The target is a group 2 family glycosyl transferase from Desulfovibrionaceae.

Target sequence: MPDAAPRYSIITPSRGDRPVALGLAIDSARTAMERAGLAPGDVEMLIGFDGVKGERVRPDGFVRWFDFRPDKDYGNAIRNGLLRAARGRRILFLDDDNSLTPEAFLIYEAYPDVDLLIARIDVSLAHKAAYLPVIEEGRDPVWQSNIDPLCLCMTRELAVVRCEGWQGRSYEADYRNMLRYYRRARSVQFSERTVGIYDSGRGLDEGGLNFRQVRKEQENAAS

Starting binder sequence: MIEIENRSEFIRRFREFAKDNLPVVLDDDTSDEEVLDSLSIAFPIPISEKELVKRLRELGLLD

Structure prediction before any mutation:
């Protein structure tokens, strides 16, 4: 049982422009850890700022902070750097404008030996659909736009060793990496339980919105 | 985890090393703890303690 390495590493790239949302992302991880009875050493959260010295918005000891030189690769190199620096046996992705549900670690702990767990996330704040992935009979649910990094919990061995990290230089890198992880996983489990809330941090920070979030705010204001 | 006999001197050398060799910025406001955390960027796991010590000595970061 005593193992110096954490059981989980949370990978969080950030532009540094959403300190309130980032704080809530950290709070969601803390709440989920506490709900599952995980000890302080069981989880680490690696937060990497892109081209800025980012505000350390929470004092929590499970957070590891990094300030990266500017990355013109759409954040992919930062995500890869954090992923390769991760010490946890299992990896999950949490962007700085999303959150984990309080049940997230309970859900991950229910499948302790699976190589790749794909769980549900609530996307109702960003999309007309209520959740991802959508399950259709007779169709493999891993396709473009039906899965998000927030859905995943996987072994470090799969993500870093067998799949050689987070690769690519395009905005489509998310899907290509997730598909590679899926295809090379030795075991896959799907769960209909919800581990994350997409866009939960939207609108909490001046100037922190991406293009899709700006459009959603404009739609809400017109209603 | 390796034992570092002179932690302060190691940190000073590692800050200098990082300026030209790592994608992270370690400035005067970066805490010693964050500097030490950045070893994971320089030497990603897996790496044995023996191999890590060997590489740190080759780089002049440990005596």

All structures and binding effects described here are inferred by computation, not observed in experiments.

## Trial 1

Swapping P23A, D27E, D37E and I41T into the starting binder sharply reduces predicted binding. Originally, loop residue P23 rests on target F68, D27 and D37 form salt bridges with target K53 and R64, and I41 in helix 2 packs against target F66, F68 and A85. The variant has no reliable binding position. Both charges are conserved, so weaker hydrophobic packing is a plausible cause.

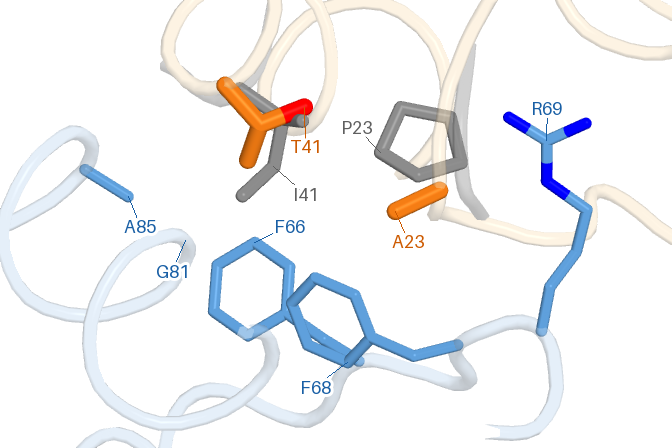
I41T and P23A near target F66, F68, R69 and A85, with old side chains gray, new ones orange and target residues blue. Each close-up shows one of several predicted models, with close polar atoms joined by dashes; the description keeps to bonds found in a majority of the models.

## Trial 2

With A18I, K19F, L22A and D37S, predicted affinity falls relative to the starting design. Binder positions 19 and 22 keep their backbone hydrogen bonds to target R69, but position 18 now only grazes it. S37 hydrogen-bonds to target R64, without the aspartate's salt bridge or its packing on target F66. The losses at either site may contribute.

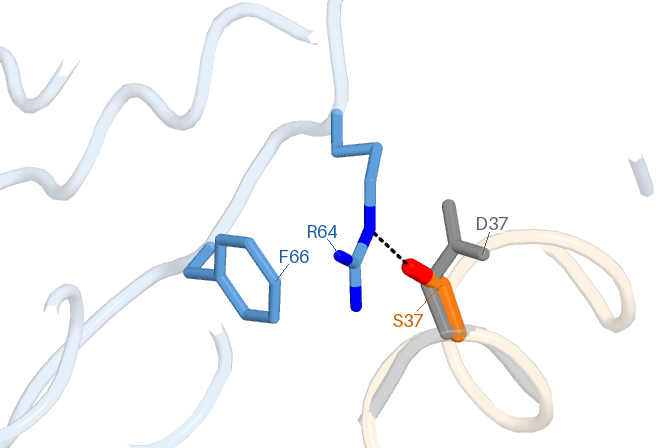
D37S beside target R64 and F66.

## Trial 3

The variant carrying P23E, D27S, E34D and S40N greatly underperforms the starting design in silico and cannot be placed with confidence. It puts a charge where proline lay against target F68 and removes the acid paired with target K53. It also alters E34 and S40, the binder's partners for target R56 and R64. The effects cannot be separated.

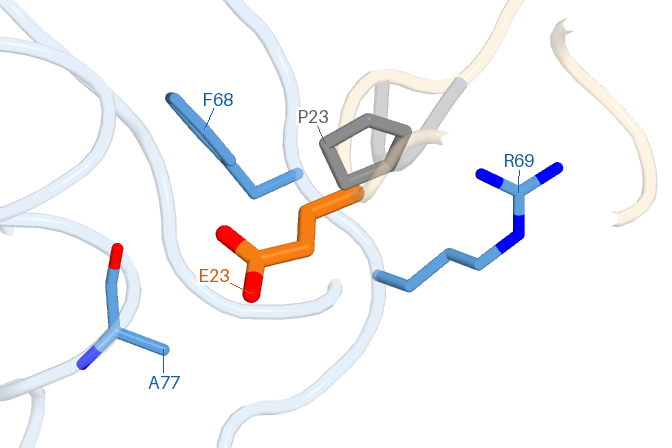
P23E with target F68, R69 and A77.

## Trial 4

A18Q, K19R, P23N and I41T together bring a large decrease in predicted affinity, with no dependable model of the complex. Binder A18 and K19 bonded to target R69 through the backbone, which any side chain could in principle preserve. Suspicion therefore falls on positions 23 and 41, where polar groups replace the hydrocarbon covering target F66 and F68.

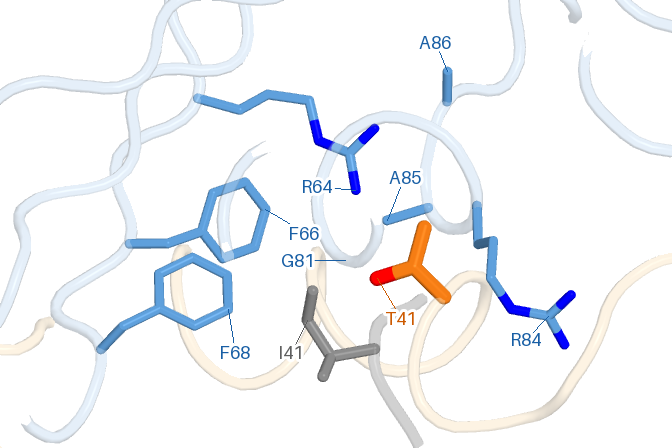
I41T, overlaid on the earlier design's pose, among target F66, F68, R84 and A85.

## Trial 5

After V24S, I41M, P44E and I45H, predicted binding is greatly reduced and the binder's placement is uncertain. Previously, V24 packed on target D67 and F68, I41 on the target's phenylalanine pair, P44 on target R84, and I45 on target R87 and R156. Three of these positions turn polar, which probably erodes packing. The starting design remains the best design so far.

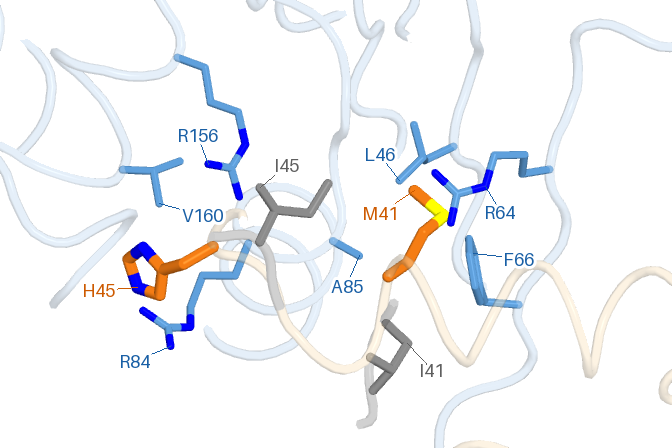
I41M and I45H, overlaid on the earlier design's pose, near target F66, R84, A85 and R156.

## Trial 6

Introducing P23M and S38F makes predicted affinity fall steeply, and no convincing pose emerges. Methionine is nonpolar but lacks the proline ring, which may help shape the binder loop for its backbone bond with target R69. Alternatively, phenylalanine may be too bulky at position 38, where serine only brushed target F66.

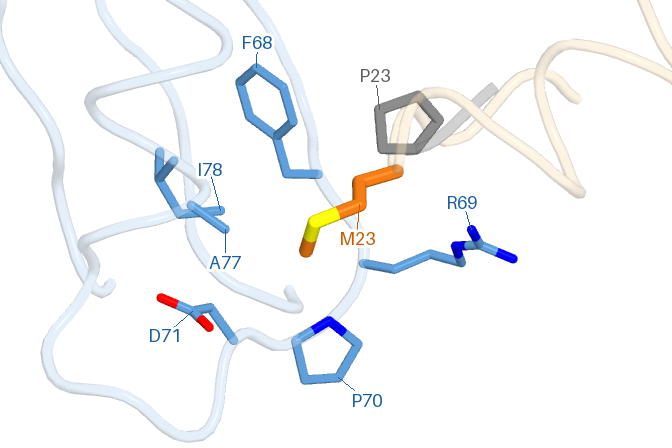
P23M near target F68, R69, A77 and I78.

## Trial 7

With I2P, R15K, L36M and D37N, predicted affinity increases over the starting design. Only position 37 among these steadily touches the target. Asparagine gives up the salt bridge to target R64 but keeps the backbone hydrogen bond and packs against that arginine. Binder S40 gains a hydrogen bond to the backbone of target A85, while T30 loses its bond to target K53 and P44 loosens from target R84. The salt bridge thus appears dispensable, although the other swaps could be helping through the binder's fold. All four are carried forward in the best design so far.

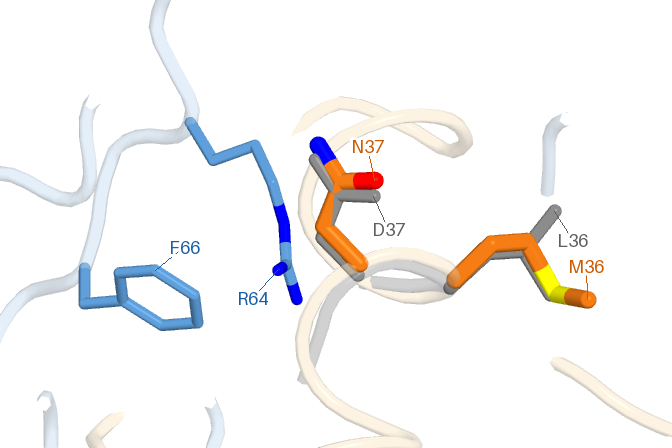
D37N and L36M, with target R64 and F66.

## Trial 8

Adding D29L and N37E to the best design so far causes a large drop in predicted affinity. E37 forms salt bridges with target R64 and R87 but loses the backbone bond to R64. L29 packs on target K53, which the aspartate hardly reached, while binder D27 loses its salt bridge to that lysine. Binder V24 and S40 also shed contacts, suggesting that the new pairings cost fit elsewhere.

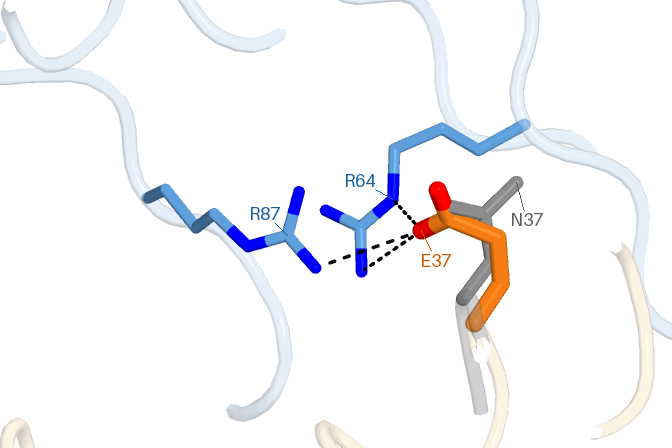
N37E with target R64 and R87.

## Trial 9

The combination P2I, L22F, V24I and N37D underperforms by a wide margin in silico. F22 retains the backbone bond to target R69. I24 still packs on target F66 and F68 but lacks valine's contact with D67 and backbone bond to R69. D37 trades the backbone bond to target R64 for a salt bridge. Again, an added charge pair apparently fails to offset lost backbone bonding.

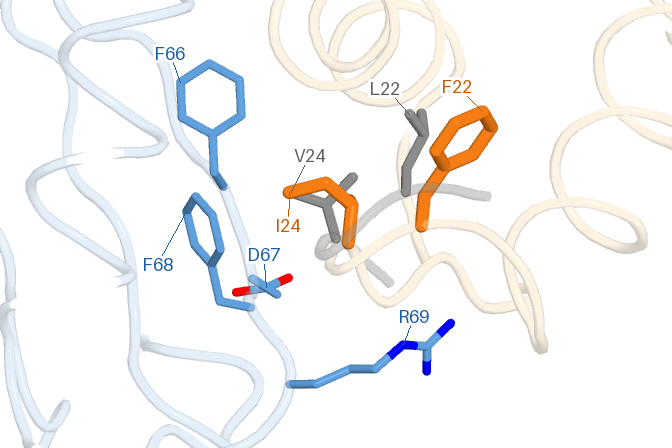
V24I and L22F beside target F66, D67, F68 and R69.

## Trial 10

When A18K, D29R, L39K and P44D are introduced, predicted binding is strongly reduced and no trustworthy pose remains. The original residues had little or no target contact, so lost contacts do not explain this. Repulsion might, since K18 and R29 add positive charge near target R69 and K53. Lysine in place of L39 could also destabilize the binder.

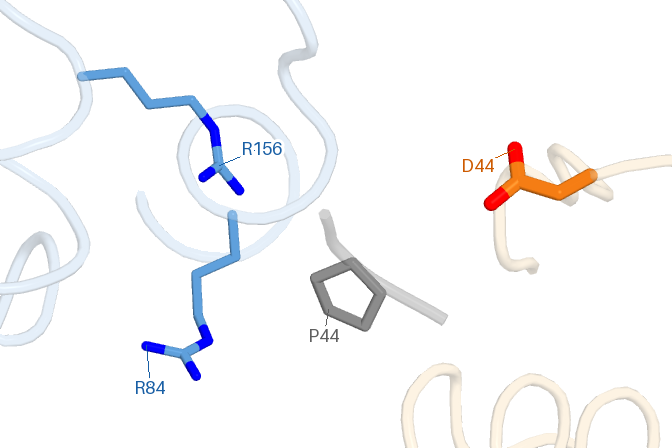
P44D, overlaid on the earlier design's pose, near target R84 and R156.

## Trial 11

Predicted affinity decreases with L22F and I45V. Both binder positions keep their backbone bonds, to target R69 and R156 respectively. The shorter V45 still packs on target R87 but no longer on R156. Binder P23 also slips off target F68, and V24 loses its hold on target D67 and R69, which may outweigh the return of P44 to target R84.

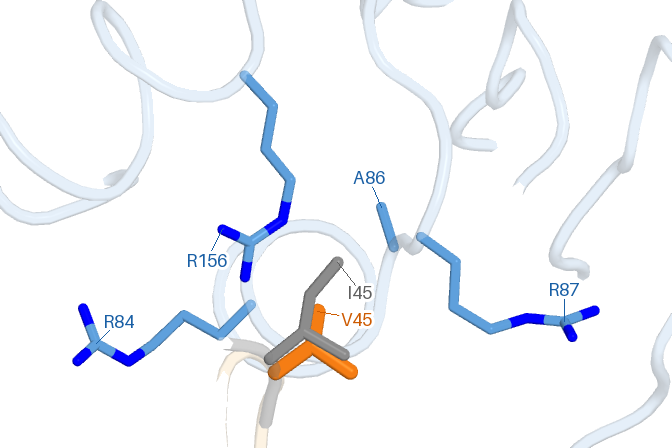
I45V with target R84, R87 and R156.

## Trial 12

T30W and I45L lower predicted affinity markedly. Despite its size, W30 only skims target K53 and D67. L45 stays on target R87 but loses both the packing and the backbone bond that isoleucine made with R156. Binder V24 loses packing too, and N37 exchanges its backbone bond for other contacts. Hydrophobicity alone seems insufficient at position 45, though the tryptophan may share responsibility.

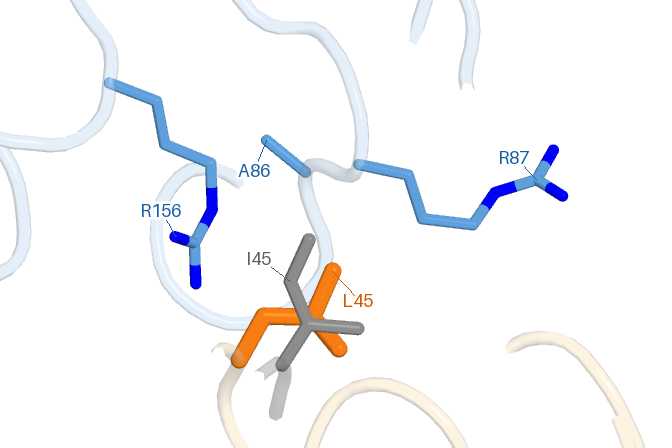
I45L beside target A86, R87 and R156.

## Trial 13

With V24D and E34F, predicted binding is heavily reduced, leaving the binder without a well-defined position. V24 lay along target F66, D67 and F68, where an aspartate would meet aromatic rings and a like charge. E34F removes an acid close to target D67, but also the salt bridge to target R56. Either swap could account for the result.

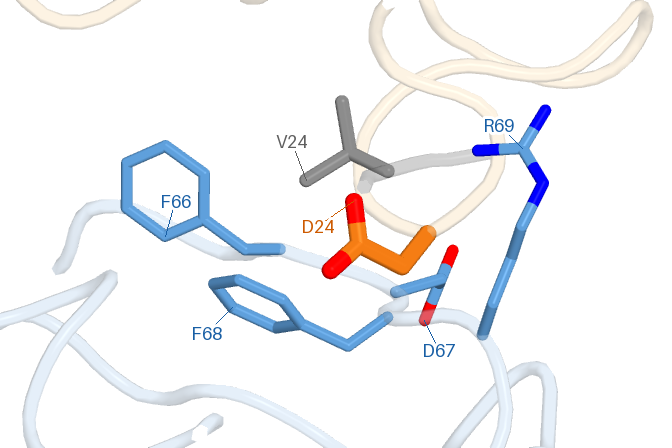
V24D, overlaid on the earlier design's pose, beside target F66, D67, F68 and R69.

## Trial 14

The pair S38A and I45P outperforms the best design so far in silico. Like serine, A38 makes only slight contact with target F66. P45 keeps the packing on target R87 and the backbone bond to R156, while its ring rests on target A85 instead of R156. Binder N37 gains packing on target F66 as V24 loses it. Proline may hold the loop in a suitable shape, and alanine may stabilize helix 2, but neither is tested alone. Both swaps are carried forward.

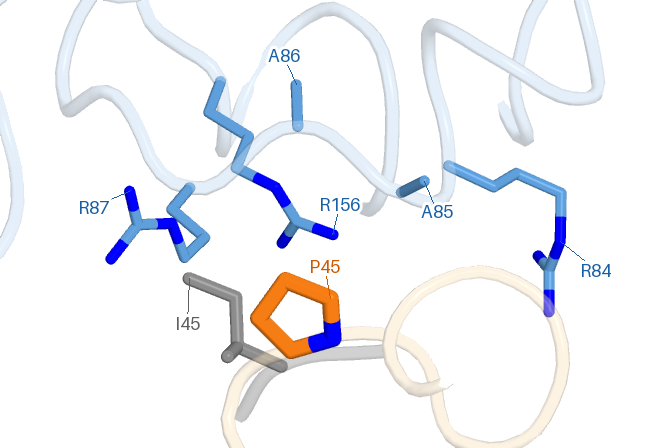
I45P among target R84, A85, R87 and R156.

## Trial 15

Predicted binding is essentially unchanged by S31P and D32P. Neither binder position steadily contacts the target before or after. They lie where a loop enters helix 2, a place that often tolerates proline. The swaps are not kept.

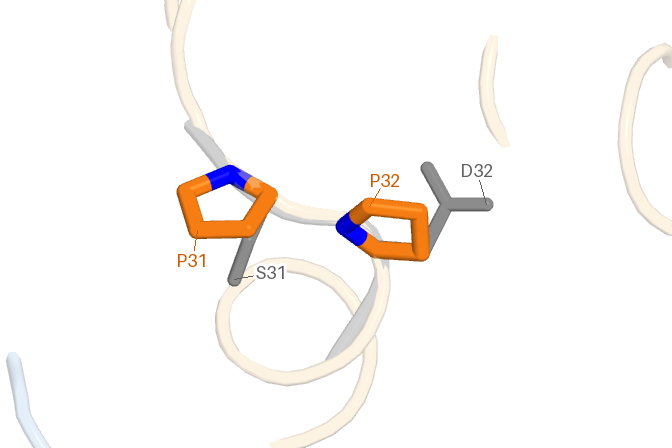
S31P and D32P, with no target residue near enough to be drawn.

## Trial 16

On swapping in P44Q and P46Q, predicted affinity falls sharply. Both glutamines hydrogen-bond to target R156, and Q46 also packs against it. However, position 44 no longer packs on target R84, and binder P45 loses its backbone bond to R156. Flexible side chains seem a poor substitute for a loop stiffened by prolines.

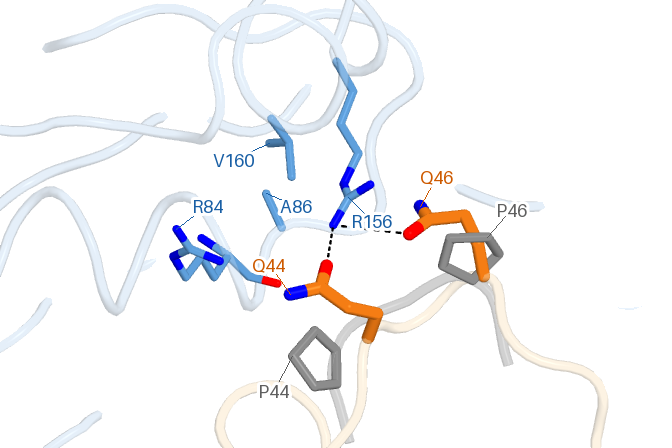
P44Q and P46Q near target R84, R156 and V160.

## Trial 17

A18L, P23L, D29S and E34D give a decrease in predicted affinity. L23 preserves proline's contacts with target F68 and R69, D34 keeps the salt bridge to target R56 but leaves W65, and S29 gains a hydrogen bond to target K53. Binder I41 adds a backbone bond to target R84. The likelier source of the decrease is lost backbone bonding, from binder positions 18, 19 and 24 to target R69 and from N37 to target R64.

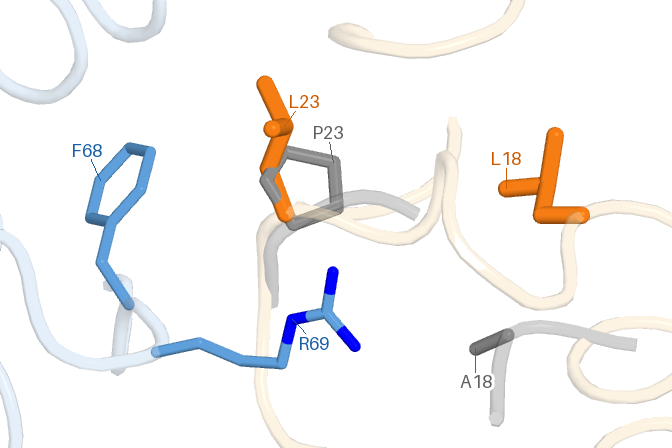
P23L and A18L beside target F68 and R69.

## The final design

The best design overall comes from trial 14 and carries I2P, R15K, L36M, D37N, S38A and I45P. Its interface is modelled with confidence, and its predicted affinity is far higher than that of the starting design.

Final binder sequence: MPEIENRSEFIRRFKEFAKDNLPVVLDDDTSDEEVMNALSIAFPPPISEKELVKRLRELGLLD

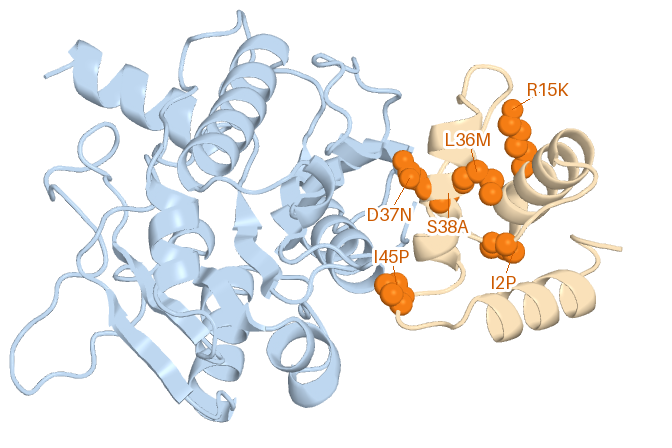
The whole final complex, with the target pale blue, the binder pale orange and side chains that differ from the start as orange spheres.

Because swaps were always combined, preferences at single positions remain inferences. The predictions favor a binder whose backbone hydrogen-bonds to target R69 through positions 18, 19 and 22 to 24, and to target D67 through V25. Compact nonpolar side chains, P23, V24 and I41, cover the patch around target F66 and F68. Acids at positions 27 and 34 pair with target K53 and R56, while neutral N37 and S40 engage target R64. Prolines at 44 to 46 suit the region of target R84, A85, R87 and R156, with position 45 keeping its backbone bond to R156.

The predictions disfavor polar replacements on the aromatic patch and added positive charge facing this arginine-rich surface. They also weigh against new salt bridges or side-chain hydrogen bonds that come at the expense of backbone bonds.